The target is UPF0398 protein BA_1582/GBAA_1582/BAS1466.

Target sequence: MKVIAVTGYKPFELGIFKNDHPGVECIKKALRRKLTAFVEGGLEWVIISGQLGVELWTAEVVFEIQVEYPDLKLAVFTPFLEQEEGWKEDNREYYEFILSQADHVDSITKRKYESPEQFKLKNQIFIEKSDALLAVYDEEKPGSPKYIVEAAKKKGEIENYHSYFILFSDLQDIIEEEQWNNAE

Starting binder: MSEFVRDDVRRFEELVEEFRRRGNDESLLDEFIEALREIAGGSEDLFALWVINFFKRVNPELMRKYLRRR

Backbone model:
Amino acid sequence: MKVIAVTGYKPFELGIFKNDHPGVECIKKALRRKLTAFVEGGLEWVIISGQLGVELWTAEVVFEIQVEYPDLKLAVFTPFLEQEEGWKEDNREYYEFILSQADHVDSITKRKYESPEQFKLKNQIFIEKSDALLAVYDEEKPGSPKYIVEAAKKKGEIENYHSYFILFSDLQDIIEEEQWNNAE
Amino acid sequence: MSEFVRDDVRRFEELVEEFRRRGNDESLLDEFIEALREIAGGSEDLFALWVINFFKRVNPELMRKYLRRR
Repeated sequence: MKVIAVTGYKPFELGIFKNDHPGVECIKKALRRKLTAFVEGGLEWVIISGQLGVELWTAEVVFEIQVEYPDLKLAVFTPFLEQEEGWKEDNREYYEFILSQADHVDSITKRKYESPEQFKLKNQIFIEKSDALLAVYDEEKPGSPKYIVEAAKKKGEIENYHSYFILFSDLQDIIEEEQWNNAE
Repeated sequence: MSEFVRDDVRRFEELVEEFRRRGNDESLLDEFIEALREIAGGSEDLFALWVINFFKRVNPELMRKYLRRR
């Protein structure tokens, strides 16, 4: 696998309103474990659409991995121009810095937001141009990743295309592991 | 839009370029890391993100040396 698309929940879908929330570090640790294993298996590109939450936390993890694995690259393909328009200033600063450090940045539709079809097209291109999907997503809590996960499943029925999931139970395992390591 | 670069991003890139111009001299690290902290404006999340990317851009091996000295 050379190219992986990453998706997952937005922060509000997890009840997370600050990046220092302990759940963020748990999610990033899970992402780091998965992505490092893929990099050791030949992964070259992580692609994201630049949404707040799991996707931008993935960008942070990619930057950390790049310290040891400089051949790993991050691409950001936004569904439309100026998707950060109207975001709170702190979120815009965070987003814009991440994009400034990505290896590639482009927009799928080359226009501002006009309709939900721009998200649909982004999902199609992500599934078509990647070798696999990594999702922080659990079927017990449907949310924004639902549609790209359904597209990945559909492709997997006819081609060799895999979906990898980080479930709430996986995150719980990390929490318990940390409690054992810190037990006194 | 096409030429808009945030002031903080521009200042970050200038620090990367200046450190490289100085030959990645590790004796200057304290000065440059403090400059990154000033640009981050007190945000620990942004500071951590900028430090990682600074070392990634200039020399990842210097990160380990810097942490050992601190």

All structures and binding effects here were computed, and would need experiments to confirm them.

## Round 1: D8V

The swap D8V, in the binder's first helix, ranked higher than the start and became the current lead. Asp8 had held its negative charge near the target's Glu93, whereas Val8 rested against target Phe97. Trading repulsion for a nonpolar contact probably helped. The binder also shifted, bringing its Phe4 and Val5 onto the target while its Arg6 lost salt bridges to target Glu89 and Glu93.

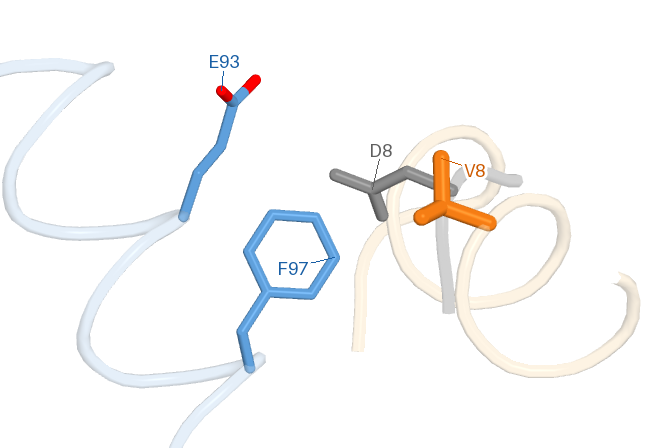
D8V beside target Glu93 and Phe97, with the old side chain in gray, the new one in orange and target residues in blue. Here and below, any dashes link polar atoms that lie close in one sampled model; some don't hold up in repeat predictions, and the text doesn't count them.

## Round 2: A48R

A48R, in helix 3, was predicted to impair binding and was dropped. Ala48 had made no lasting contact with the target. Arg48 formed a salt bridge with target Glu60 but also approached the positive Lys28 there, which may have offset the attraction.

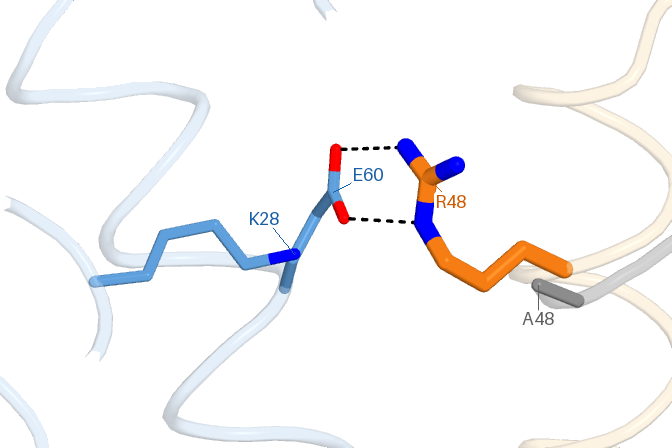
A48R with target Lys28 and Glu60.

## Round 3: N53D and K56L

With N53D and K56L together in helix 3, the design ranked far lower. In the current lead, Asn53 lay against target Phe63 and Gln101, and Lys56 hydrogen-bonded to target Gln66. The variant could not be placed reliably, so its contacts were unknown. Adding an acid and removing a base might suit this acidic surface poorly, but neither swap was tested alone.

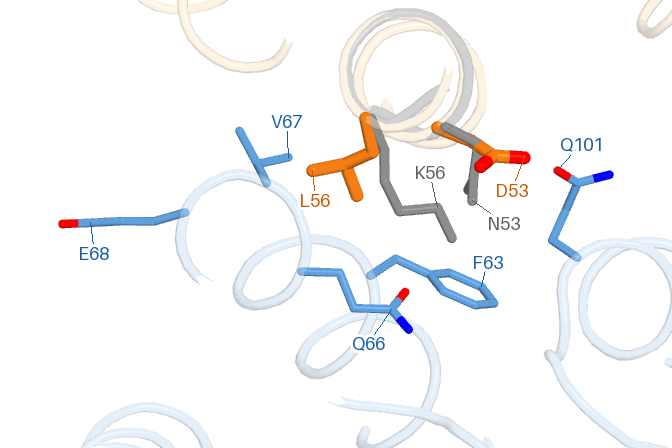
N53D and K56L overlaid on the earlier design's pose, with target Phe63, Gln66, Val67, Glu68 and Gln101.

## Round 4: V8A

Shortening a helix 1 side chain with V8A made the modelled interaction weaker. Unlike valine, alanine did not keep hold of target Phe97, and the binder's Val5 and Val9 lost that ring too. This suggested that valine offered useful nonpolar bulk beyond simply lacking aspartate's charge.

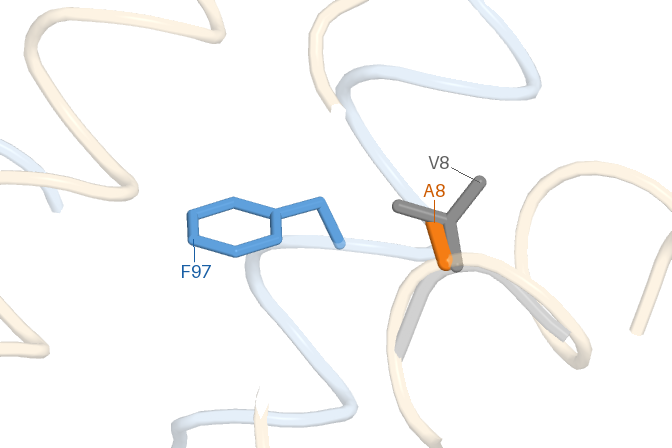
V8A next to target Phe97.

## Round 5: P60E

After P60E, in helix 4, predicted affinity was much lower. Pro60 had sat against target Val67. Glutamate kept that contact and also reached target Glu68, bringing negative charges together. Repulsion was a likely cost, perhaps along with the loss of proline's rigidity at the start of the helix.

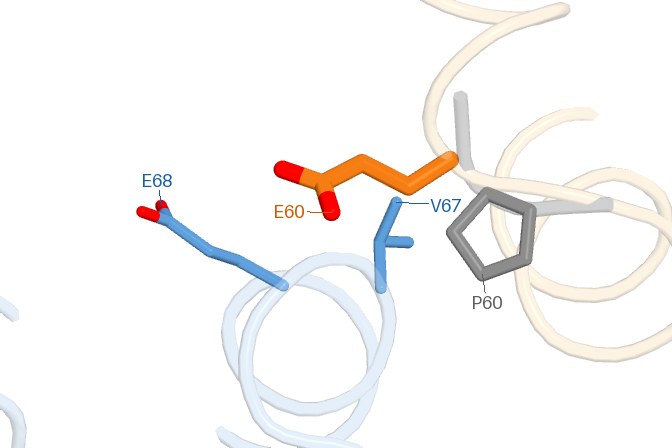
P60E with target Val67 and Glu68.

## Round 6: N53L

The helix 3 swap N53L ranked far below the current lead. Leucine touched target Phe63 and Gln101 just as asparagine had, so those contacts did not explain the drop. Elsewhere, binder Val9 left target Ser100 and binder Phe12 left target Gln101, though it was unclear whether this mattered.

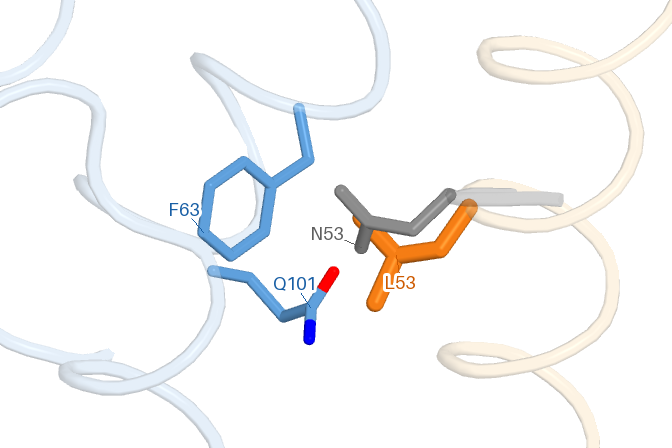
N53L beside target Phe63 and Gln101.

## Round 7: V5L and E13M

Pairing V5L with E13M in helix 1 was predicted to impair binding severely. Val5 had nestled against target Glu93, Glu96 and Phe97, of which Leu5 kept only Glu96. Glu13 had grazed target Gln101, and Met13 found no stable partner. The binder's Val8 and Val9 also came off target Phe97. The longer leucine may have nudged the helix away, although the two swaps could not be separated.

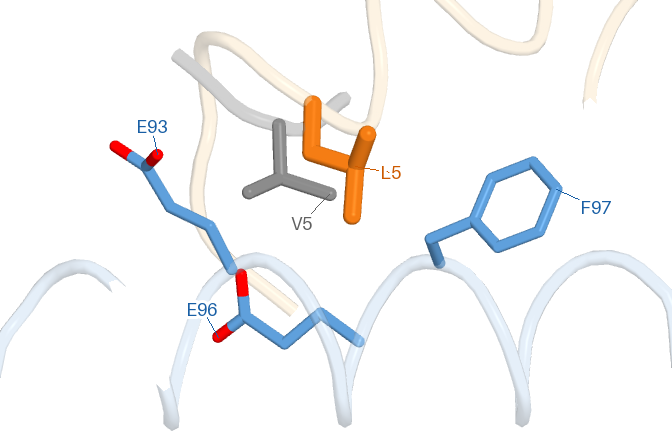
V5L with target Glu93, Glu96 and Phe97.

## Round 8: V9W and F12N

V9W and F12N, also in helix 1, together ranked much lower. Val9 had touched target Phe97 and Ser100, while Phe12 leaned on target Gln101. No trustworthy arrangement emerged for the new complex, so crowding by tryptophan and the loss of phenylalanine's nonpolar surface remained only possible causes.

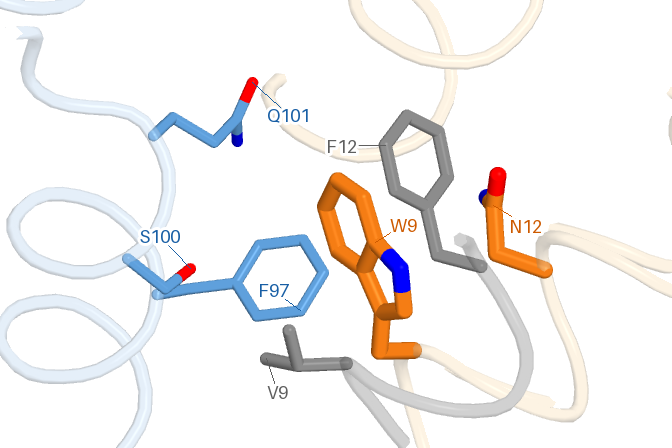
V9W and F12N with target Phe97, Ser100 and Gln101.

## Round 9: F12Y and N53M

Combining F12Y in helix 1 with N53M in helix 3 lowered predicted affinity sharply. Both original residues had met target Gln101, and Asn53 also met target Phe63. Larger side chains might have overfilled that shared space, but the variant's position was too uncertain to tell.

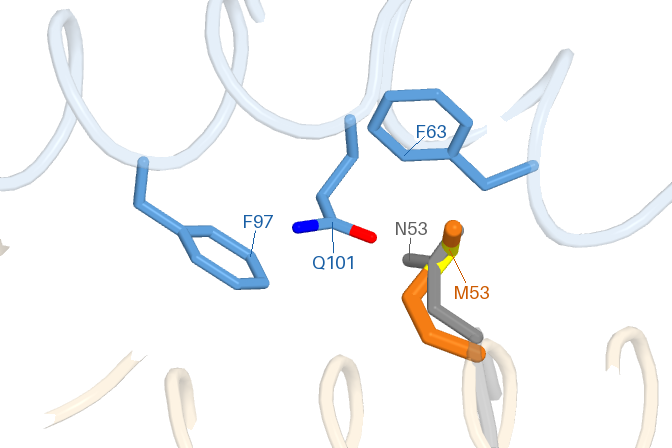
N53M with target Phe63, Phe97 and Gln101.

## Round 10: W50L

With W50L, in helix 3, the modelled interaction became much stronger, and this design took over as the current lead. Trp50 had contacted target Phe97 and Gln101, while Leu50 touched only Phe97. A smaller nonpolar side chain may have let the binder settle more comfortably around that ring.

Hydrogen bonds also appeared from binder Ser2 to target Glu96 and from binder Asp45 to target Asn19. Both had turned up in the lower-ranked design of round 2, however, so they could hardly explain the gain alone.

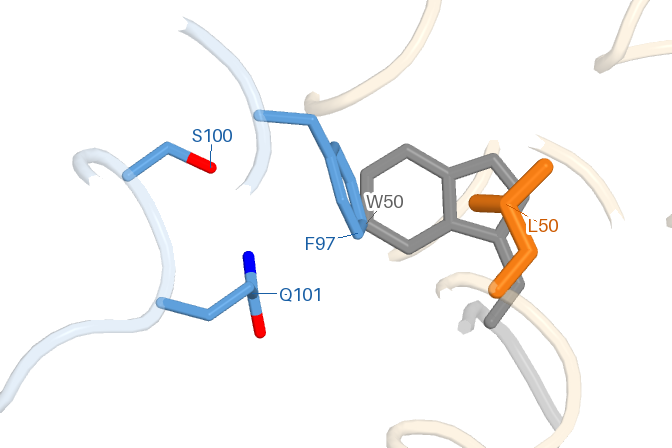
W50L beside target Phe97, Ser100 and Gln101.

## Round 11: A48R and N59G

A48R in helix 3 and N59G in the following loop were together predicted to improve binding, and both joined the current lead. Neither original residue had made a lasting target contact. Arg48 again bridged to the target's Glu60 near its Lys28, and Gly59 just brushed target Val67. Binder Leu49 also reached target Glu60, and binder Pro60 reached target Glu68.

Glycine may have eased the turn into helix 4. Yet it could not take the credit: although A48R alone had ranked lower, that was before Leu50 was present.

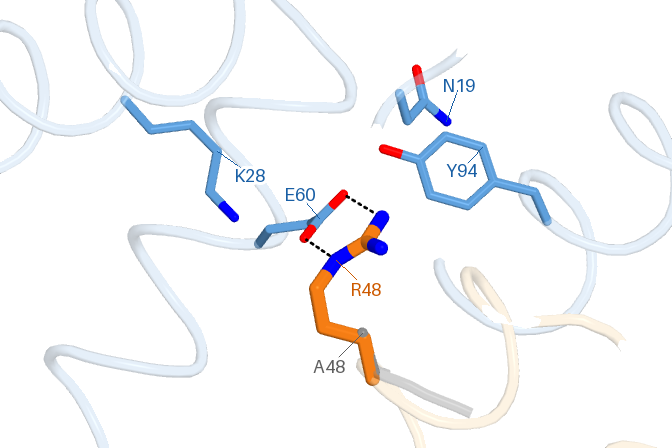
A48R with target Asn19, Lys28, Glu60 and Tyr94.

## Round 12: L46Y

Predicted affinity fell with L46Y, in helix 3. Tyrosine preserved leucine's contact with target Phe97, and also lay against target Glu93 and hydrogen-bonded to its backbone. Further along the helix, binder Ile52 lost target Val67. Accommodating the ring may have cost more than the new bond returned.

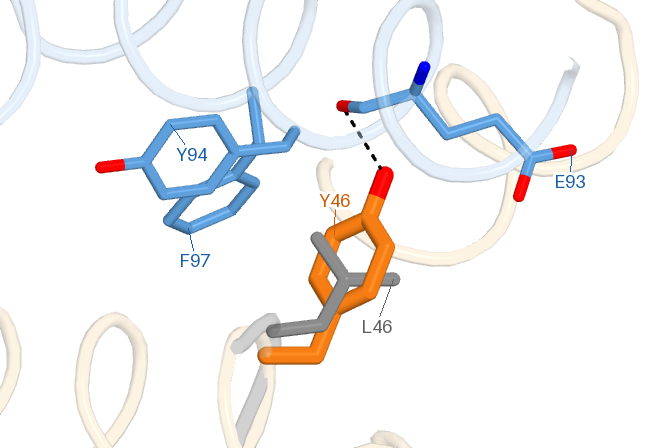
L46Y with target Glu93, Tyr94 and Phe97.

## Round 13: N53V

N53V left the ranking about level and was not carried forward. Valine kept asparagine's contacts with target Phe63 and Gln101, while binder Ile52 slipped off target Val67. Set beside N53L, this hinted that compactness mattered more than polarity at this helix 3 position, though the two swaps were made on different leads.

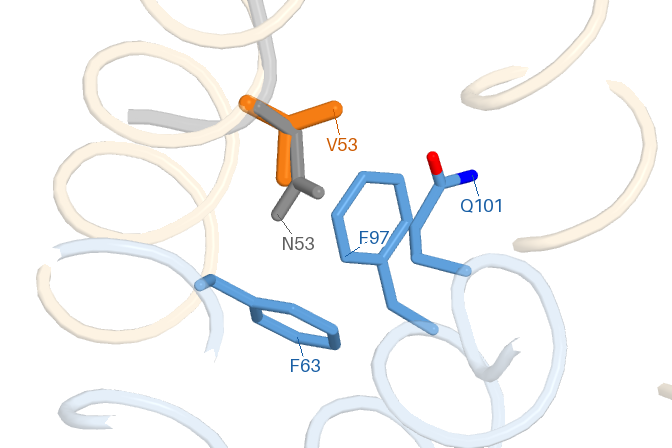
N53V beside target Phe63, Phe97 and Gln101.

## Round 14: R64K

The helix 4 swap R64K made little difference to predicted affinity, and the current lead kept its arginine. Arg64 had formed a salt bridge with target Glu68, which lysine only skimmed. Either that bridge contributed little, or a nearby positive charge was enough.

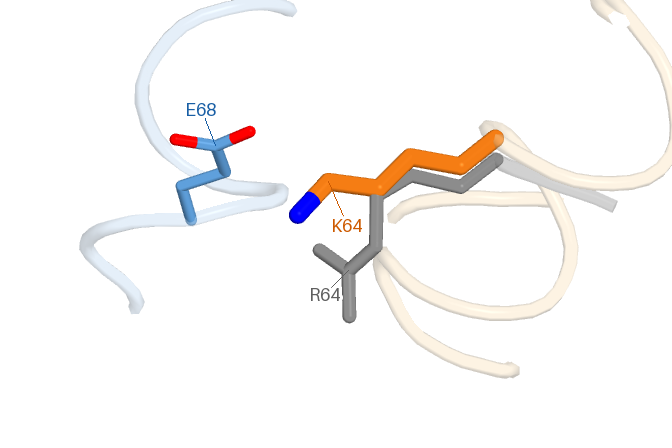
R64K next to target Glu68.

## Round 15: D45L and L46V

D45L and L46V, neighbors in helix 3, together weakened the modelled interaction. Leu45 still lay against target Asn19 and Tyr94 but could not reproduce aspartate's hydrogen bond to Asn19. The shorter Val46 lost leucine's hold on target Phe97. Either loss, or both, could have been responsible.

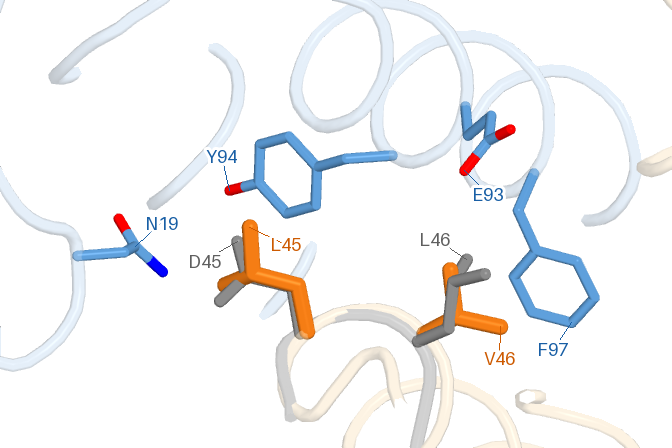
D45L and L46V with target Asn19, Glu93, Tyr94 and Phe97.

## Round 16: L49Y

The design carrying L49Y, in helix 3, ranked far lower. Leu49 had fitted among the target's Glu60, Phe63, Tyr94, Phe97 and Ile98. Tyrosine added a hydrogen bond to Glu60 but gave up Phe63 and Ile98, and the binder's Val5 and Val9 parted from target Phe97. A long, polar-tipped ring was probably a poor match for this largely hydrophobic site.

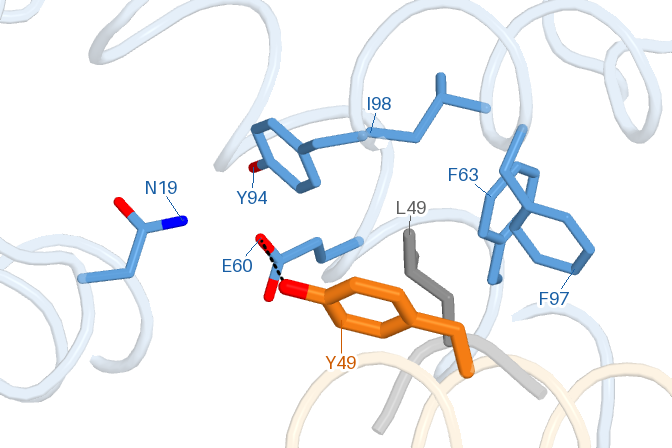
L49Y with target Asn19, Glu60, Phe63, Tyr94, Phe97 and Ile98.

## What the predictions favor

The best design came from round 11. It carried D8V, A48R, W50L and N59G, and ranked far higher than the start, with a confidently predicted interface.

Final binder: MSEFVRDVVRRFEELVEEFRRRGNDESLLDEFIEALREIAGGSEDLFRLLVINFFKRVGPELMRKYLRRR

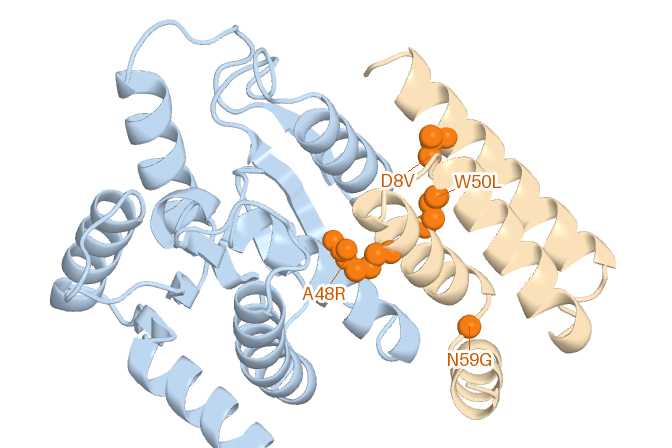
The final complex, with the target in pale blue, the binder in pale orange and side chains that differ from the start as orange spheres.

The predictions favor modestly sized aliphatic side chains around the target's Phe97: valines at binder positions 5, 8 and 9, and leucines at 46, 49 and 50. Binder Leu49 also reaches across to target Phe63, Tyr94 and Ile98, while binder Ile52 and Pro60 extend the nonpolar contact to target Val67. Binder position 53 appears to suit a compact residue such as asparagine or valine.

Polar contacts border this patch. The binder's Ser2, Asp45 and Lys56 hydrogen-bond to target Glu96, Asn19 and Gln66, respectively, though none was tested alone. Arginine and lysine serve about equally at binder position 64, opposite target Glu68. Binder Arg48, facing target Glu60, is supported only in the company of Leu50 and Gly59.

The predictions argue against acids at binder positions 8 and 60, which face target glutamates, and against alanine at 8, leucine at 53 and large aromatic rings at 46, 49 or 50. Around the target's hydrophobic patch, they favor a good fit over an extra hydrogen bond.